Interviewer: The target is a DUF504 domain-containing protein from the TACK group of archaea. What are the two starting sequences?

Designer: The target reads: MVFTIRNFLNMLKWSKKENPSKYRIIYLSRGAPNDREELTADAITGIYSRGFEYERRGKKVYIPYHRIIKIENIETGEIVYKSVKHLGKY
The binder is a nanobody, numbered straight along its chain: QVQLVESGGGLVQAGGSLRLSCAASRRSSRLKIRAWFRQAPGKEREFVAKIYRTVGVATYGDSVKGRFTISRDNAEYLVYLQMDSLKPEDTAVYYCAANKDGASWNSEYFYDYWGQGTQVTVSS

This is the structural model for those sequences.
Amino acid sequence: MVFTIRNFLNMLKWSKKENPSKYRIIYLSRGAPNDREELTADAITGIYSRGFEYERRGKKVYIPYHRIIKIENIETGEIVYKSVKHLGKY
Amino acid sequence: QVQLVESGGGLVQAGGSLRLSCAASRRSSRLKIRAWFRQAPGKEREFVAKIYRTVGVATYGDSVKGRFTISRDNAEYLVYLQMDSLKPEDTAVYYCAANKDGASWNSEYFYDYWGQGTQVTVSS
Repeated sequence: MVFTIRNFLNMLKWSKKENPSKYRIIYLSRGAPNDREELTADAITGIYSRGFEYERRGKKVYIPYHRIIKIENIETGEIVYKSVKHLGKY
Repeated sequence: QVQLVESGGGLVQAGGSLRLSCAASRRSSRLKIRAWFRQAPGKEREFVAKIYRTVGVATYGDSVKGRFTISRDNAEYLVYLQMDSLKPEDTAVYYCAANKDGASWNSEYFYDYWGQGTQVTVSS
């Protein structure tokens, strides 16, 4: 099966075998310190064809998948996804 | 609303140890990341350590790595900072911080809840 961020996030949401709170998503956020923000995947409120949505400081925030820098298992350190586009900031 | 209260600060000799505690209110059970920051006089607030509440994984600032340990007691909504091999440059007000939805890479900018701070003074 070909990996896509959308498929992985849907797997986390609907699979009973995985705990979304064990995965962090790091994304590009212009104007933030280091131009980055992160969330744990259990915070996701919507998964769409080209991006996902979560609540940040009381507001709905939409993040396109192309802004994702890395998805990582917090417990094991396994890198599930790493963007070649943003490697220099890592 | 979330309330955080630090305790355990004080005066200690260089090379000594001190343990800080951060209590969170019962309504804070949804906090995802708990952290410690510190601020010395005339300096910006500096990231010290964070812990992901649910999974217990910790990360540390470079200046304290190997000397400080963050830990948690989720049942009591407590977070600790064990500080060993203390140096005079560790002198600062230490703040407990938290957020619900994620954490930054060391920046106070991303933390929404803060305690009042506890003073740690390390004498030579």
Everything we discuss, structure and binding alike, is computed from modelled complexes; nothing has been measured.

Interviewer: The first round puts threonine in place of Ser104, in the third binding loop. Is it true, as my colleague thinks, that this variant binds the target more poorly than the working design?

Designer: The model can't place the working design reliably, so I can't say what Ser104 touches. Your colleague is right, by prediction: binding is poorer. The variant has no trustworthy placement either, so the contacts don't explain the loss. Ser104 stays.

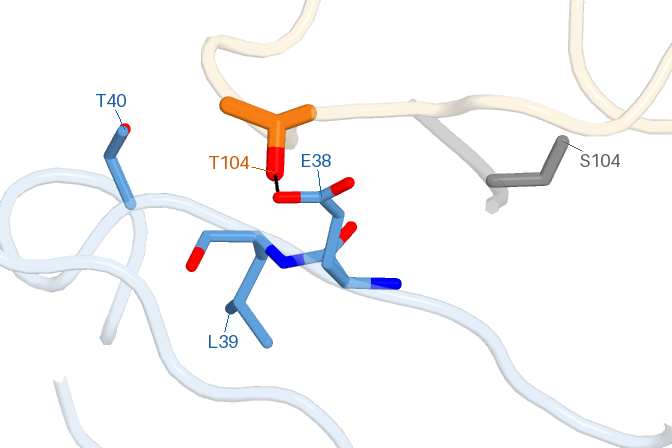
Threonine in place of Ser104, with the old binder laid onto the new pose; the old side chain is gray, the new one orange, and the target's Glu38, Leu39 and Thr40 are blue. These views use one predicted model apiece and draw its polar contacts as dashes; the text counts only contacts that most of the models share.

Interviewer: The next round puts aspartate in place of Tyr111, in the same loop. Is it expected to keep, gain or lose binding?

Designer: Tyr111's contacts are equally unknown here. The variant is predicted to lose binding. Aspartate swaps an aromatic ring for a small negative charge, but without a dependable pose I can't tie that to the result. The working design is unchanged.

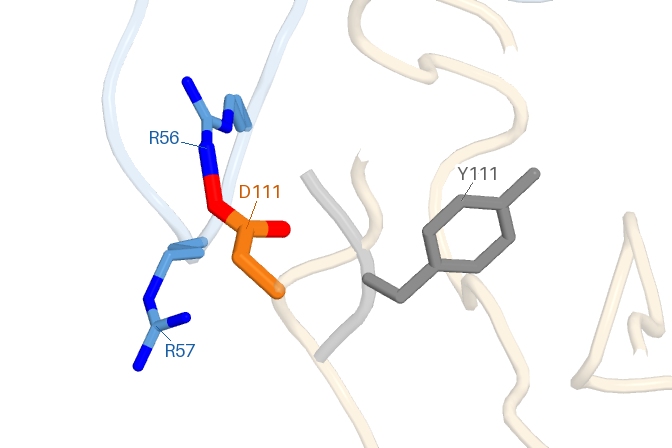
Aspartate in place of Tyr111, with the target's Arg56 and Arg57.

Interviewer: Now three mutations together in the third loop: asparagine in place of Asp101, methionine in place of Tyr109 and methionine in place of Phe110. Which direction does binding move?

Designer: None of the three old residues has a contact we can trust yet. The predicted direction is downward. The set removes one charge and two aromatic rings, and nothing separates their effects. The variant is dropped.

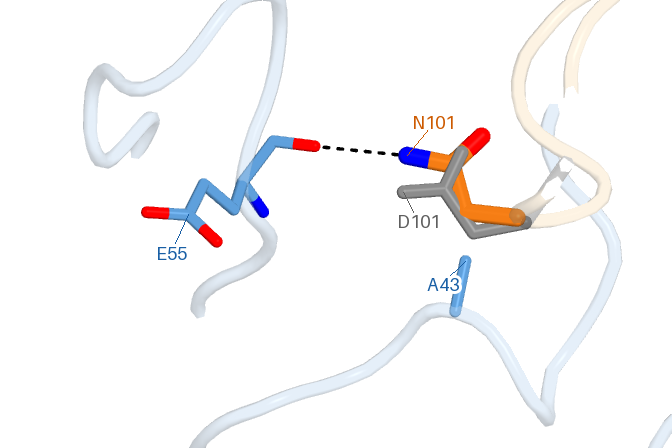
Asparagine in place of Asp101, with the old binder laid onto the new pose and the target's Ala43 and Glu55 drawn.

Interviewer: Back to Tyr111, this time with tryptophan in its place. Does that give better affinity for the target than the working design has?

Designer: Tyr111's role is still unresolved in the model. No, the predicted affinity is poorer. Tryptophan keeps an aromatic ring, so aromaticity alone doesn't seem to be enough, though there is no reliable interface to show why. Tyr111 remains.

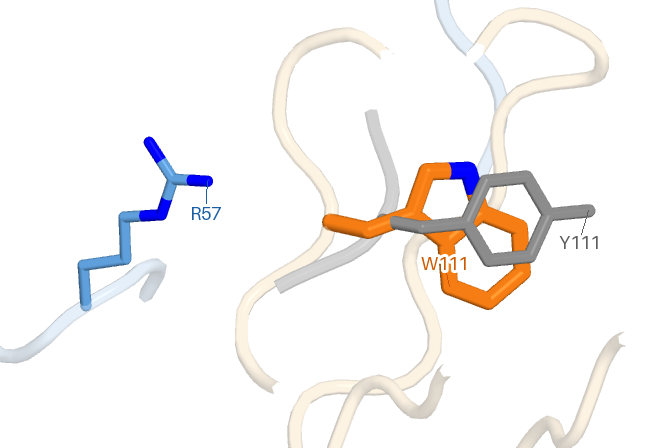
Tryptophan in place of Tyr111, with the target's Arg57.

Interviewer: This round combines isoleucine in place of Val55 and glycine in place of Ala58, both in the second loop, with methionine in place of Trp105 in the third. Would it bind weaker than the working design, or stronger?

Designer: The old residues have no dependable contacts to report. Stronger, the model predicts, and the interface now becomes readable. Ile55 rests against the target's Ser21, Lys22 and Ile74, while Met105 lies against Arg36, Glu37 and Glu38. Gly58 has no lasting contact. The two nonpolar side chains probably help by covering target surface, but the mutations came together, so none earns the credit alone. All three carry forward.

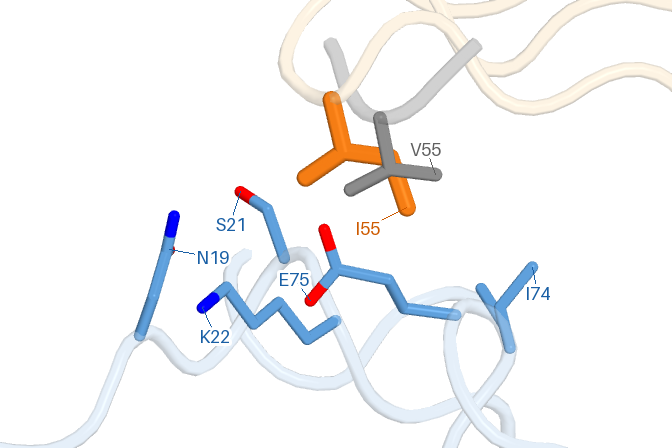
Isoleucine in place of Val55, with the target's Asn19, Ser21, Lys22, Ile74 and Glu75.

Interviewer: Threonine in place of Ser104 returns, now on the new working design. Does my colleague have it right that it binds more poorly?

Designer: Ser104 now has a visible job: its backbone hydrogen-bonds with the backbone of the target's Glu38. Yes, binding is predicted to be poorer, and the reliable pose disappears. Threonine is slightly bulkier, which may disturb that close backbone pairing. Serine stays.

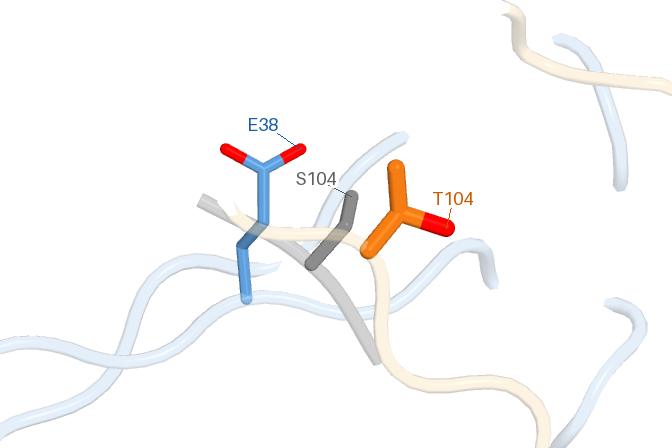
Threonine in place of Ser104 on the new working design, with the target's Glu38.

Interviewer: Next comes histidine in place of Tyr111. Should we expect binding to be kept, gained or lost?

Designer: Tyr111 only grazes the target's Arg57. Even so, a loss is predicted, and the variant can't be placed with confidence. So slight a contact doesn't account for the result. The mutation is not adopted.

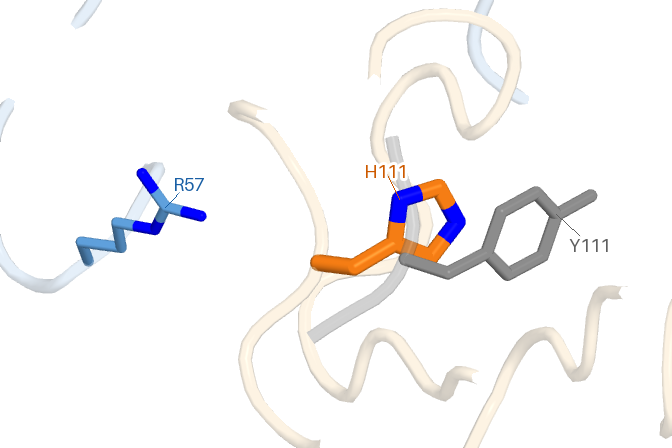
Histidine in place of Tyr111, with the target's Arg57.

Interviewer: Then histidine in place of Lys50, in the second loop. Which way does binding go?

Designer: Lys50 forms a salt bridge with the target's Glu38, though it also sits near Arg24, which carries the same charge. Sharply downward, according to the model, with no dependable pose left. Histidine is shorter and mostly uncharged at neutral pH, so it probably can't replace that salt bridge. Lys50 is kept.

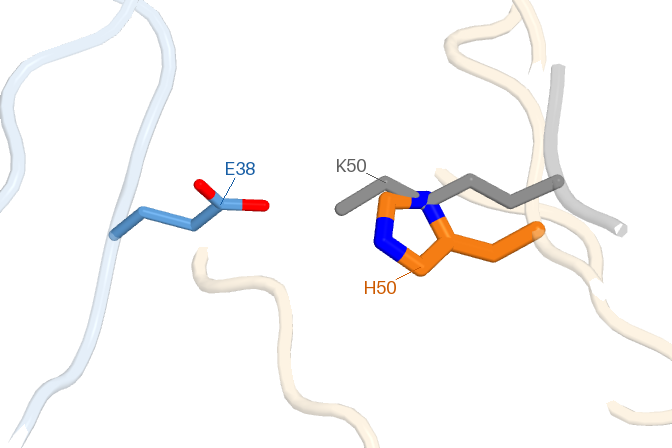
Histidine in place of Lys50, with the target's Glu38.

Interviewer: What about asparagine in place of Arg30, in the first loop? Does it improve affinity over the working design?

Designer: Arg30 makes no lasting contact with the target. Yes, better affinity is predicted. Yet Asn30 doesn't touch the target steadily either, so the contacts leave the gain unexplained. The mutation joins the working design.

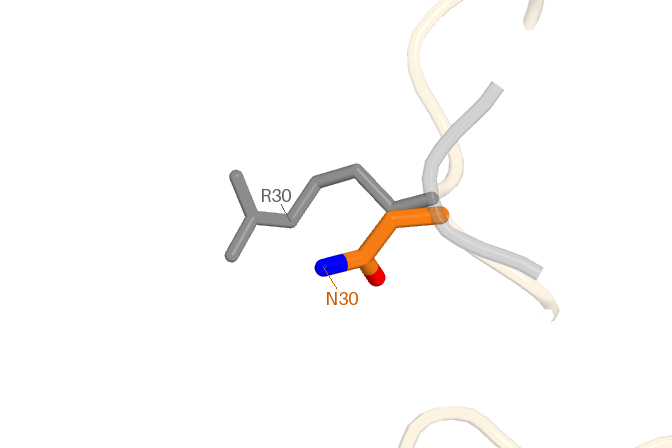
Asparagine in place of Arg30, where no target residue is close enough to be drawn.

Interviewer: The following round has valine in place of Tyr109, in the third loop. Weaker or stronger?

Designer: Tyr109 lies against the target's Ala32 and Pro33, and its backbone hydrogen-bonds to Arg57. Much weaker, most likely, with the confident pose gone. Valine offers less surface to that patch, which may contribute, but the model shows no replacement contacts to test the idea. Tyr109 stays for now.

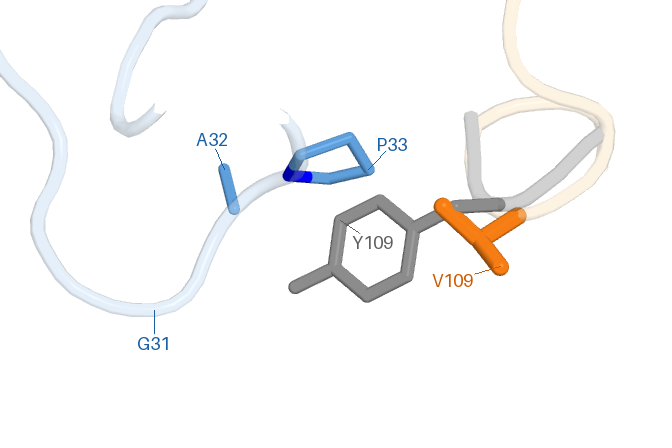
Valine in place of Tyr109, laid onto the earlier design's pose, with the target's Gly31, Ala32 and Pro33.

Interviewer: Three mutations again: isoleucine in place of Tyr52 and asparagine in place of Val57 in the second loop, plus glutamine in place of Tyr109. My colleague expects poorer binding. Is that so?

Designer: Tyr52 hydrogen-bonds to the target's Arg24 and Glu38 and packs along Glu38, Thr40 and Ile74. Val57 covers Ile74 and Glu75, and Tyr109 has the contacts I just described. Your colleague is right: binding is predicted to be far poorer, with no trustworthy pose. Isoleucine can't make tyrosine's side-chain hydrogen bonds, a plausible part of the loss, but the three effects can't be separated. The working design stands.

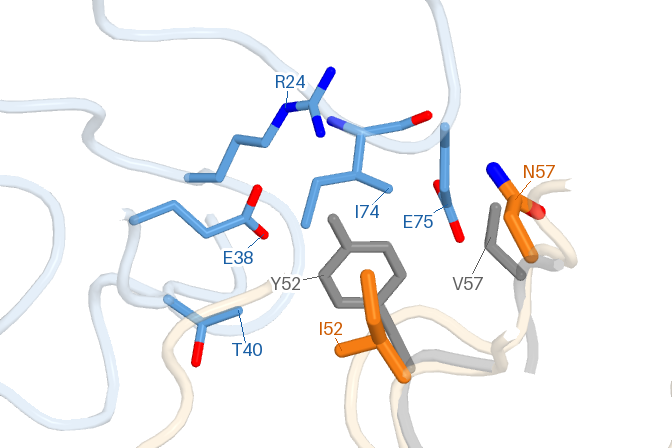
Isoleucine in place of Tyr52 and asparagine in place of Val57, laid onto the earlier design's pose, with the target's Arg24, Glu38, Thr40, Ile74 and Glu75.

Interviewer: Another triple: lysine in place of Thr54 in the second loop, with glutamate in place of Tyr109 and tyrosine in place of Phe110 in the third. Keep, gain or lose?

Designer: Thr54 touches the target's Ser21. Tyr109 still covers Ala32 and Pro33, and Phe110 lies on Ala32, Pro33 and Glu37. A large gain is predicted. Lys54 keeps Ser21 and adds a salt bridge with Asp42. Glu109 gives up the packing but retains its backbone hydrogen bond to Arg57. Tyr110 packs on Pro33, Glu37 and Arg56 and hydrogen-bonds to Glu37.

Elsewhere, the binder's Lys32 reaches Ala43 and Gly102 pairs backbone to backbone with Thr40, while Asp101 loses a hydrogen bond to Arg57's backbone and Ser107 leaves Pro33. The new polar and charged contacts probably outweigh the lost packing, though no single mutation can be credited. All three are adopted.

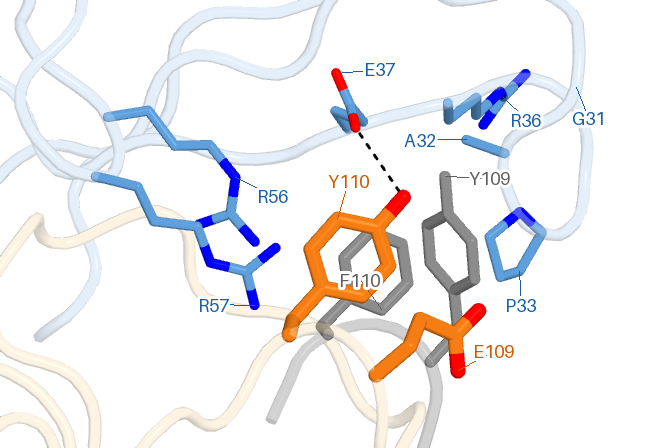
Tyrosine in place of Phe110 and glutamate in place of Tyr109, with the target's Gly31, Ala32, Pro33, Arg36, Glu37, Arg56 and Arg57.

Interviewer: Now glycine in place of Lys50, glutamate in place of Val57 and glutamine in place of Met105. Which direction?

Designer: Lys50 holds its salt bridge with the target's Glu38, Val57 packs on Ile74 and Glu75, and Met105 covers Pro33, Glu37 and Glu38. Steeply downward, by prediction, and the reliable pose is lost. Glycine has no side chain to form the salt bridge, and glutamate would bring a negative charge towards Glu75. Either could hurt, but the round doesn't isolate them. None is carried forward.

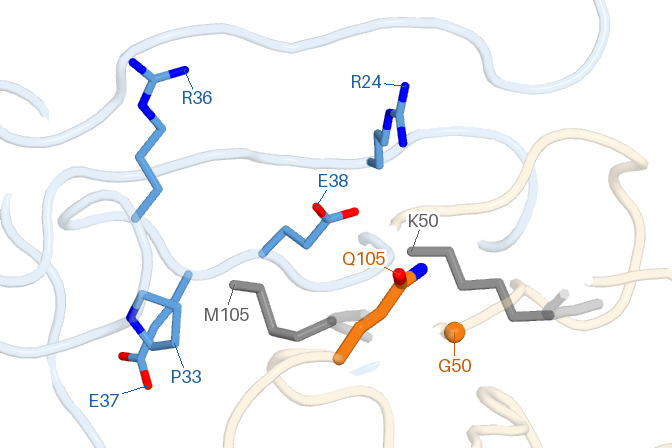
Glutamine in place of Met105 and glycine in place of Lys50, with the target's Arg24, Pro33, Arg36, Glu37 and Glu38.

Interviewer: Next, leucine in place of Ile55. Does it offer better affinity?

Designer: Ile55 packs on the target's Ser21, Lys22 and Ile74. No, much poorer affinity is predicted, without a dependable pose. Leucine is just as nonpolar and about the same size, so the difference may lie in where the side chain branches. Isoleucine stays.

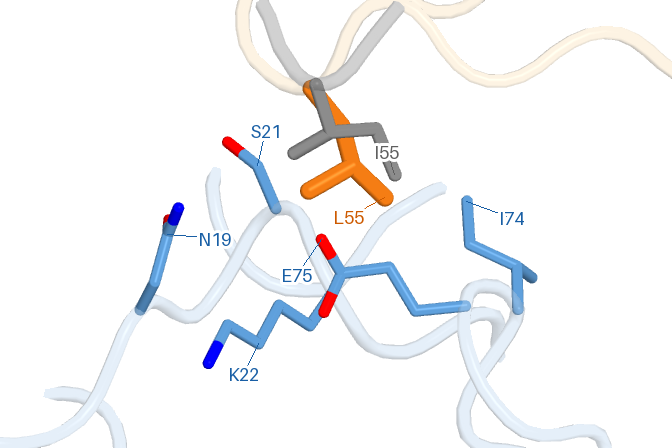
Leucine in place of Ile55, with the target's Asn19, Ser21, Lys22, Ile74 and Glu75.

Interviewer: And arginine in place of Ile55, weaker or stronger?

Designer: The old contacts are the same three residues. Much weaker, most likely, and again the placement fails. Arginine puts a positive charge where a nonpolar side chain sat, close to the target's Lys22, which is also positive; that probably counts against it. Ile55 is retained.

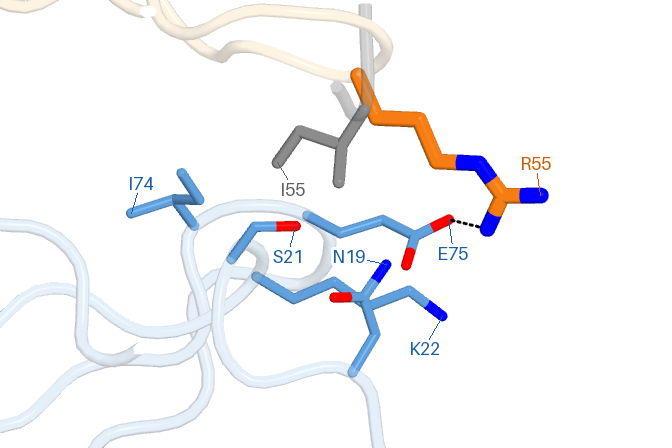
Arginine in place of Ile55, with the target's Asn19, Ser21, Lys22, Ile74 and Glu75.

Interviewer: This round has leucine in place of Ala103, in the third loop. My colleague thinks it binds more poorly than the working design. Do you agree?

Designer: Ala103 touches only the target's Arg56. No, I disagree: the model predicts far stronger binding. Leu103 packs on Leu39 and Tyr54 as well as Arg56. The larger nonpolar side chain likely gains by covering more of the target. It enters the working design.

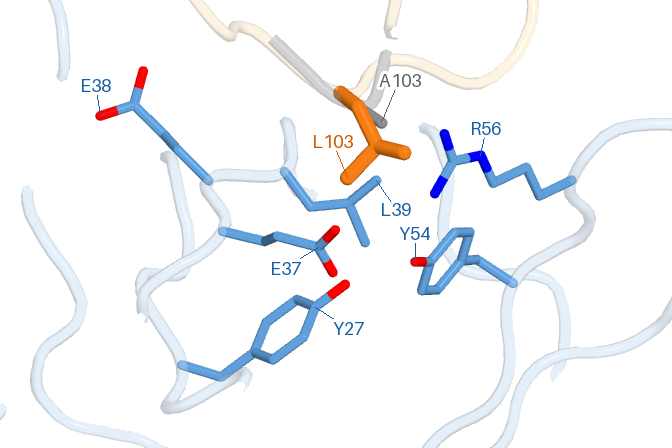
Leucine in place of Ala103, with the target's Tyr27, Glu37, Glu38, Leu39, Tyr54 and Arg56.

Interviewer: So which design ends up best?

Designer: That one, with Leu103 added to the earlier gains. It is predicted to bind far better than the start, and the model now places it confidently. Its sequence is: QVQLVESGGGLVQAGGSLRLSCAASRRSSNLKIRAWFRQAPGKEREFVAKIYRKIGVGTYGDSVKGRFTISRDNAEYLVYLQMDSLKPEDTAVYYCAANKDGLSMNSEEYYDYWGQGTQVTVSS

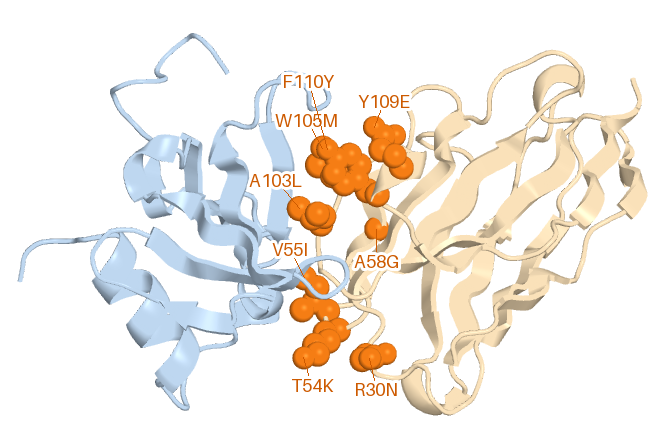
The whole final complex, with the target pale blue, the binder pale orange, and the side chains that differ from the start shown as orange spheres.

Interviewer: What does this target want from a binder?

Designer: In the second loop, the predictions favor isoleucine at 55, against Ser21, Lys22 and Ile74; leucine and arginine both fail there. They favor lysine at 50 for the salt bridge with Glu38. Lysine at 54, facing Asp42, looks useful, but it arrived with other mutations. Tyr52 and Val57 are best kept, with the caution that they were only changed in groups.

In the third loop, leucine at 103 is the clearest single gain, covering Leu39, Tyr54 and Arg56. Keep serine at 104, where the backbone pairs with Glu38, and tyrosine at 111, even though its contact explains little. Methionine at 105 and tyrosine at 110 suit the surface around Pro33 and Glu37, again on grouped evidence. Position 109 is subtler: valine fails alone, yet glutamate succeeds alongside Lys54 and Tyr110. Asp101 and Asp112 form salt bridges with Arg56 and Arg57 in the final model, so their negative charges seem worth keeping.

What should be avoided, on these predictions, is losing the positive charge at 50, placing one at 55, or assuming that a similar side chain will do. Asn30 is a reminder that a predicted gain can come without any visible contact.